The surface this nanobody covers is built mostly from β-strands, with a little adjoining loop. It belongs to the bacterial UPF0235 protein COX92_01455, and the sequence shown may be just one domain of it.

Target: MKIFVRVKPKAKEEKVEKIDDINFNVQVRALPEKGKANRAVIRALADYFNIGQSNIQIVSGSKSKLKIIEITKR

Starting nanobody: QVQLVETGGGSVQAGDSLTLSCAASERISSFELLGWYRQVPGKEREPVAALRTSDGLANYADSVEGRFTISRDNAKNTMYLRMSSLKPEDTAVYYCAARGGLGGGTDYTYWGQGTQVTVSS

In silico complex, binder last:
Amino acid sequence: MKIFVRVKPKAKEEKVEKIDDINFNVQVRALPEKGKANRAVIRALADYFNIGQSNIQIVSGSKSKLKIIEITKR
Amino acid sequence: QVQLVETGGGSVQAGDSLTLSCAASERISSFELLGWYRQVPGKEREPVAALRTSDGLANYADSVEGRFTISRDNAKNTMYLRMSSLKPEDTAVYYCAARGGLGGGTDYTYWGQGTQVTVSS
């Protein structure tokens, strides 16, 4: 399944908020540079969905606050 | 205030096609995300399609993938949902939505009033 994820980097707490089945907000503490925020987003979503990080892939918008992320269901 | 108005709903037979339109009172390119949702009575409103305005990339619910297409015409300030191979389970009230970007980057979603789509077997 694919979802839109709006990312807020440099947040004081990490949080995943479901807006609806295809739209999520994700806050991460990581800086928005050199893939740090992207890796933190993948970890946060893996924890939220209780799946391995290899099942989560940013398919579009790696350099954008609004990303398309693919989640491979088990 | 942002106003969204859906048109194009109606009654059709299974297998038919139908195109919904959504006219906006503000420039649709000013939003970050455009979308269509649907609601069956007694159920929660569910997303159908969304389009990222920066590059036009779209995403769809699994139940409509390959049958529905979201698109836009910035000059007409209108977004569309082209529905093909319609099934009785597509029967719902359809809402257009526009999210983000306007008025200082707020995460607010604007909604239309809805248009009924009924698909008979």

Every structure and outcome here reflects how a prediction model sees the interface, and none comes from the bench. Numbering is sequential along each chain, with no antibody scheme. Each step mutates the incumbent, meaning the best nanobody so far.

The first step pairs L57I with N59V in CDR2, and predicted affinity increases sharply. The starting nanobody has no reliable placement on the target. Now Ile57 rests against target Ile68, while Val59 nestles among target Lys2, Phe4, Ile22 and Ile68. Trading a polar amide for a branched hydrocarbon plausibly suits this greasy patch, though the two mutations share the credit. Both are carried forward.

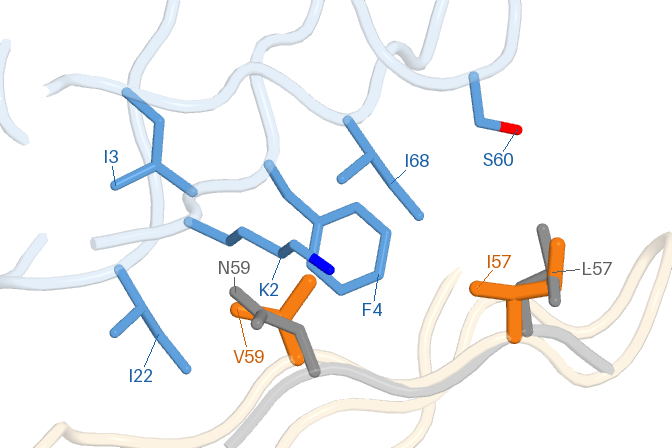
L57I and N59V near target Lys2, Phe4, Ile22 and Ile68, with old side chains gray, new ones orange and target residues blue. Here and below, any dashes link polar atoms that lie close in one sampled model; a bond that most other predictions lack is treated as absent in the text.

With L33P in CDR1, the nanobody is predicted to bind more tightly. Leu33 lies against target Phe4, whereas Pro33 reaches both Phe4 and Leu66. The contacts with target Arg6 also reorganize: binder Glu32 swaps its salt bridge for a backbone hydrogen bond, Gly100 adds another, and Arg99 settles alongside. Proline probably stiffens the loop while supplying a compact nonpolar surface. This becomes the incumbent.

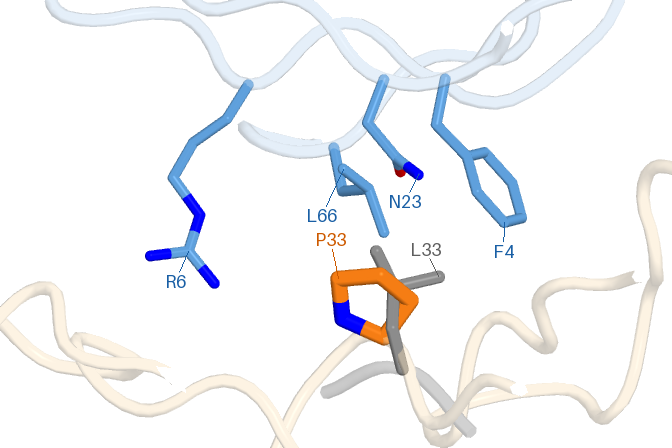
L33P with target Phe4, Arg6, Asn23 and Leu66.

G103S, in CDR3, leaves predicted affinity about where it was. Neither glycine nor serine keeps a lasting contact with the target, so the added hydroxyl has no evident partner. The incumbent stays.

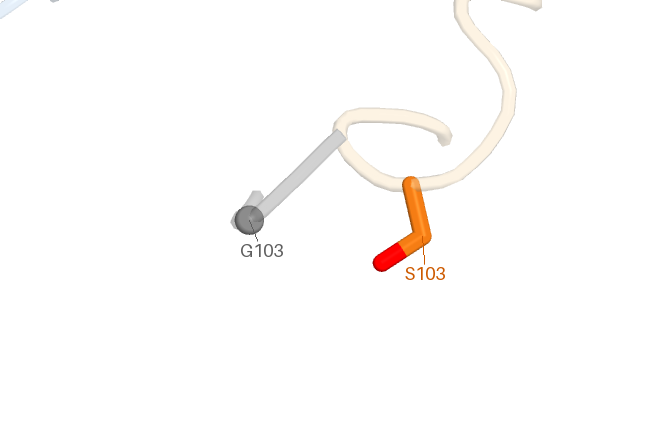
G103S, with the old binder laid onto the new pose and no target residue near enough to draw.

Combining E32F and P33V in CDR1 is expected to hurt. Val33 still meets target Phe4 and Leu66, but Phe32 only grazes Leu66 and lacks the backbone hydrogen bond that Glu32 makes to target Arg6. Binder Asp107 gains contact with Arg6 as Arg99 loses it, and Val59 slips off target Ile3. Either mutation could be responsible, and neither is kept.

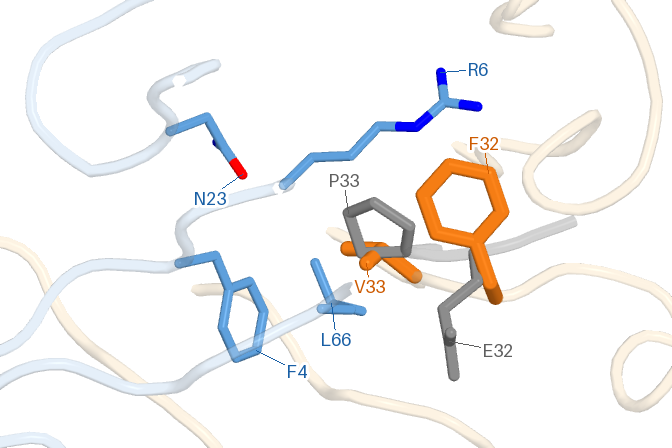
E32F and P33V with target Phe4, Arg6, Asn23 and Leu66.

At the same two positions, E32D with P33F is expected to give a much weaker binder. Asp32 forms a salt bridge to target Arg6 and touches Leu66, and Phe33 contacts target Phe4 and Leu66. However, the backbone hydrogen bonds from binder positions 32 and 100 to Arg6 vanish, as does Val59's contact with target Ile3. A bulky ring replacing proline may distort the loop, but the shorter acid could contribute too. The pair is dropped.

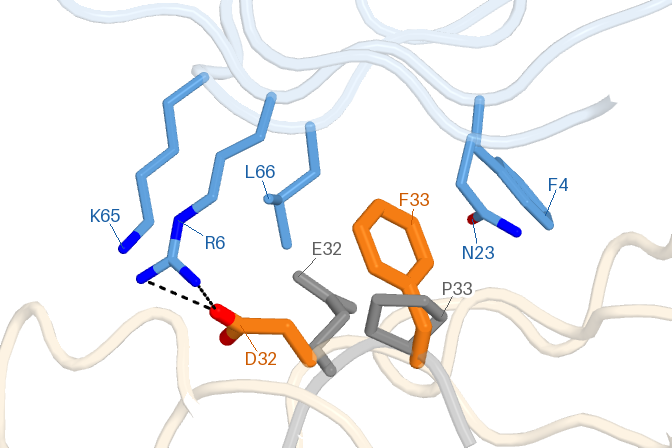
E32D and P33F with target Phe4, Arg6, Lys65 and Leu66.

The modelled interaction is essentially unchanged by G101E in CDR3. Gly101 just brushes target Arg6, and glutamate finds no stable partner despite that nearby positive charge. Binder Arg99 stops leaning on Arg6 and Gly100 loses its hydrogen bond to it, which suggests that those contacts are dispensable. Glycine is retained.

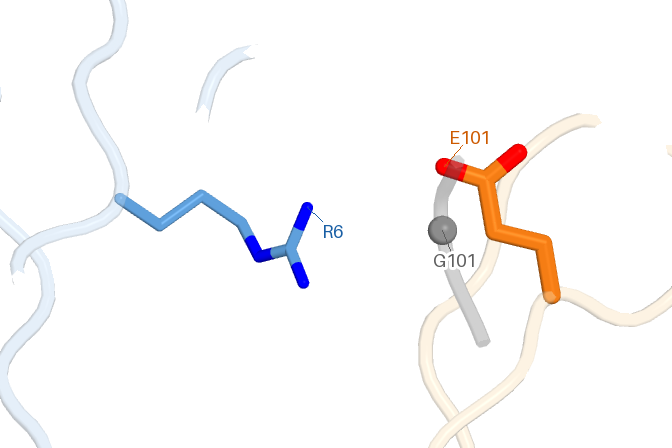
G101E with target Arg6.

Next comes R52L in CDR2, with no real change in predicted affinity. Arg52 lies across target Phe4, Leu66 and Ile68 and hydrogen bonds to Ser60 and the Leu66 backbone. Leucine keeps only the Leu66 packing. The nanobody shifts, bringing framework Tyr37 onto target Phe4 and Ile22 and Pro47 onto target Lys2, while Tyr37 gives up its hydrogen bond to target Asp20. The new nonpolar contacts may offset the losses. The incumbent keeps arginine.

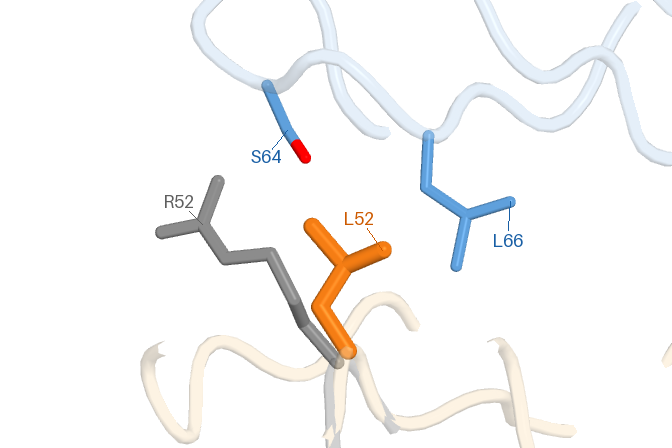
R52L with target Ser64 and Leu66, the old binder laid onto the new pose.

When V59A trims this CDR2 side chain, the modelled interaction gets far weaker. Alanine still reaches target Lys2 and Phe4, but loses valine's contacts with Ile3, Ile22 and Ile68. Removing two methyl groups likely leaves a gap in the hydrophobic center of the interface. Val59 stays.

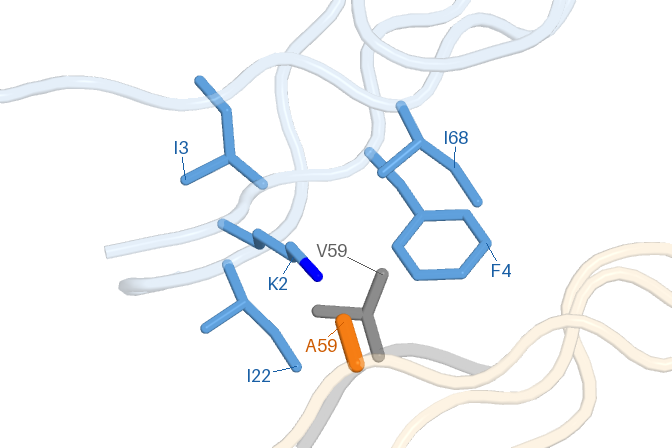
V59A with target Lys2, Ile3, Phe4, Ile22 and Ile68.

R52Q, in CDR2, is predicted to bind more weakly. Like leucine, glutamine retains only the contact with target Leu66, and the pose moves. Framework Tyr37 leaves target Asp20 and joins binder Arg45 against target Ile22, but does not gain Phe4 as it does with Leu52. Glutamine perhaps offers neither arginine's reach nor leucine's nonpolar surface, and it is set aside.

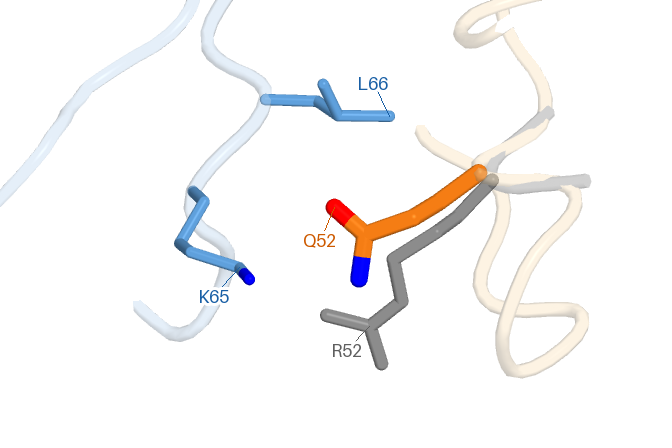
R52Q with target Lys65 and Leu66, the old binder laid onto the new pose.

G100S in CDR3 is expected to make little difference. The hydrogen bond to target Arg6 comes from this residue's backbone, and serine preserves it without adding anything. The incumbent is unchanged.

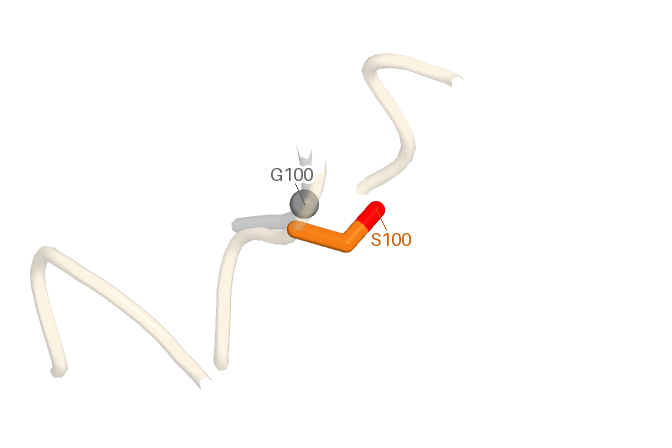
G100S, with no target residue close enough to draw.

Predicted affinity decreases with P33G in CDR1. Glycine has no side chain to cover target Phe4 and Leu66, and it probably loosens the loop. Binder Glu32 returns to a salt bridge with target Arg6, and the backbone hydrogen bonds from Glu32 and Gly100 disappear. A new hydrogen bond from binder Thr106 to target Asn25 apparently cannot compensate, so proline remains.

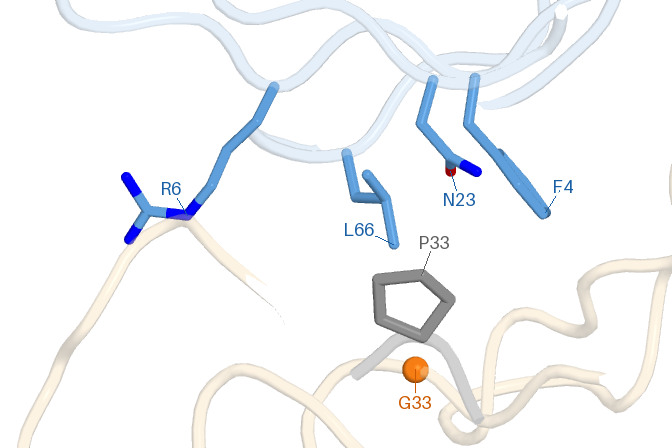
P33G with target Phe4, Arg6, Asn23 and Leu66.

The CDR2 mutation L51V is expected to help. Leucine and valine both make only glancing contact with target Phe4, so the contacts do not explain the gain. The smaller, β-branched residue might position its binder neighbors Ala50 and Arg52 better, but that is a guess. Val51 joins the incumbent.

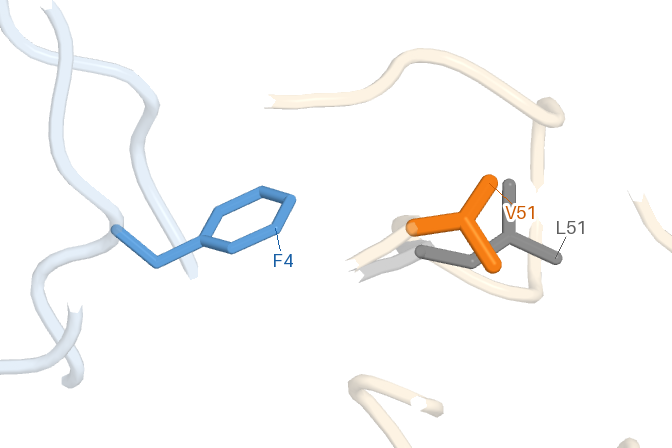
L51V with target Phe4.

Putting G100R into CDR3 makes the modelled interaction weaker. Gly100's backbone hydrogen bond to target Arg6 goes, and arginine makes no lasting contact in return. Since G101E loses that bond harmlessly and serine is tolerated here, bulk or extra positive charge near Arg6 seems the likelier cause. The mutation is discarded.

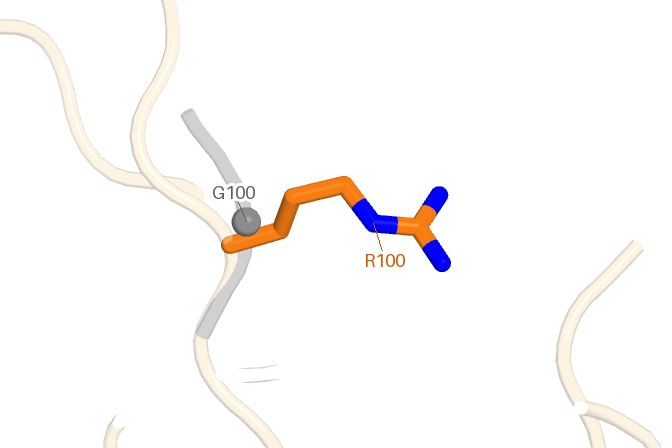
G100R, with no target residue within drawing range.

With G105Y, also in CDR3, the nanobody is expected to be a weaker binder. Gly105 has no settled contact, whereas tyrosine lies against target Lys8 and Gln27 and hydrogen bonds through its backbone to Asn25. Binder Gly100 meanwhile loses its bond to target Arg6. The added contacts may come at the price of a loop shape that needs glycine, which the incumbent keeps.

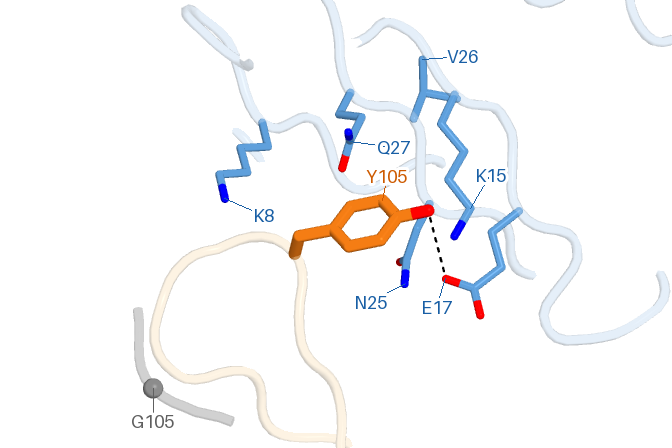
G105Y with target Lys8, Asn25 and Gln27 among the surrounding residues.

Predicted affinity holds roughly level with T109I in CDR3. Neither side chain consistently touches the target, so the extra hydrophobic surface seems to go unused. Threonine stays.

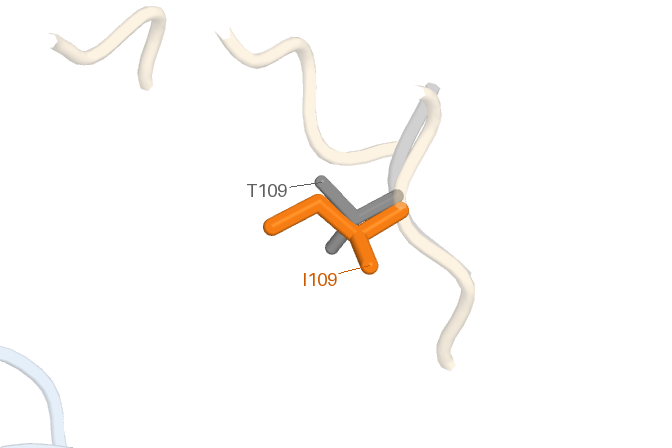
T109I, with no target residue near enough to show.

A50W in CDR2 is predicted to bind much more weakly. Alanine sits against target Phe4, and tryptophan reaches Ile22 as well. But binder Pro33 loses target Leu66, and framework Tyr37 and Pro47 lose their packing with target Asp20. Binder Pro33 and Arg99 pick up target Asn23, with Arg99 also meeting Ile19. The large ring probably wedges the surfaces out of register, and it is not kept.

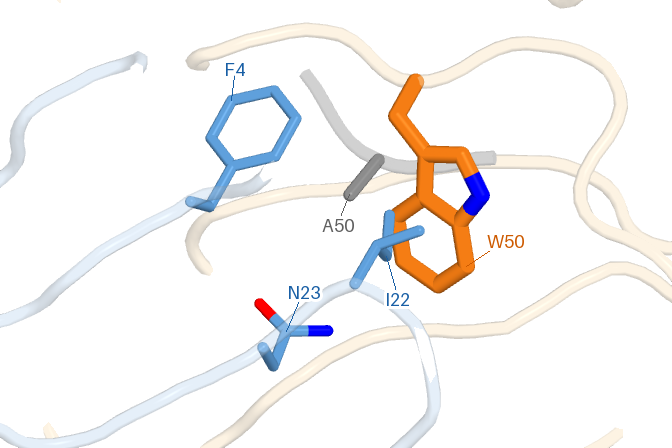
A50W with target Phe4, Ile22 and Asn23.

The best design overall carries L33P, L51V, L57I and N59V. It is predicted to bind far more tightly than the starting nanobody, although confidence in its interface is only moderate.

Final nanobody: QVQLVETGGGSVQAGDSLTLSCAASERISSFEPLGWYRQVPGKEREPVAAVRTSDGIAVYADSVEGRFTISRDNAKNTMYLRMSSLKPEDTAVYYCAARGGLGGGTDYTYWGQGTQVTVSS

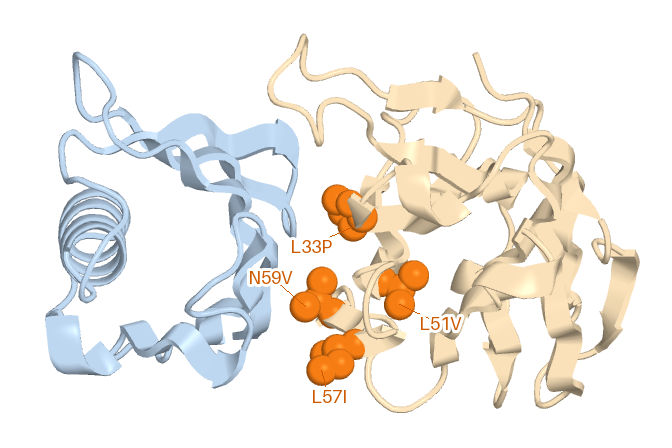
The final complex, with the target pale blue, the binder pale orange and side chains that differ from the start as orange spheres.

For this target, the predictions favor compact nonpolar side chains over the patch formed by Phe4, Ile22, Leu66 and Ile68. On the binder, that means valine filling position 59, isoleucine at 57, proline at 33 and a small residue at 50, with valine preferred to leucine at 51. Position 52 accepts arginine, which both packs and hydrogen bonds, or leucine in a shifted pose.

Around the edge, the favored model has binder Tyr37 hydrogen bonding to target Asp20 and Pro47 resting on target Asp20, Asp21 and Ile22. Binder Asp107 forms a salt bridge with target Arg6 and, like Arg99, a hydrogen bond with target Asn25, while the backbones of Glu32 and Gly100 engage Arg6.

The predictions argue against shrinking binder position 59, replacing Pro33, using glutamine at 52, or putting bulky residues at 50, 100 or 105. A new salt bridge or a few extra contacts count for little in these models when the fit around them is disturbed.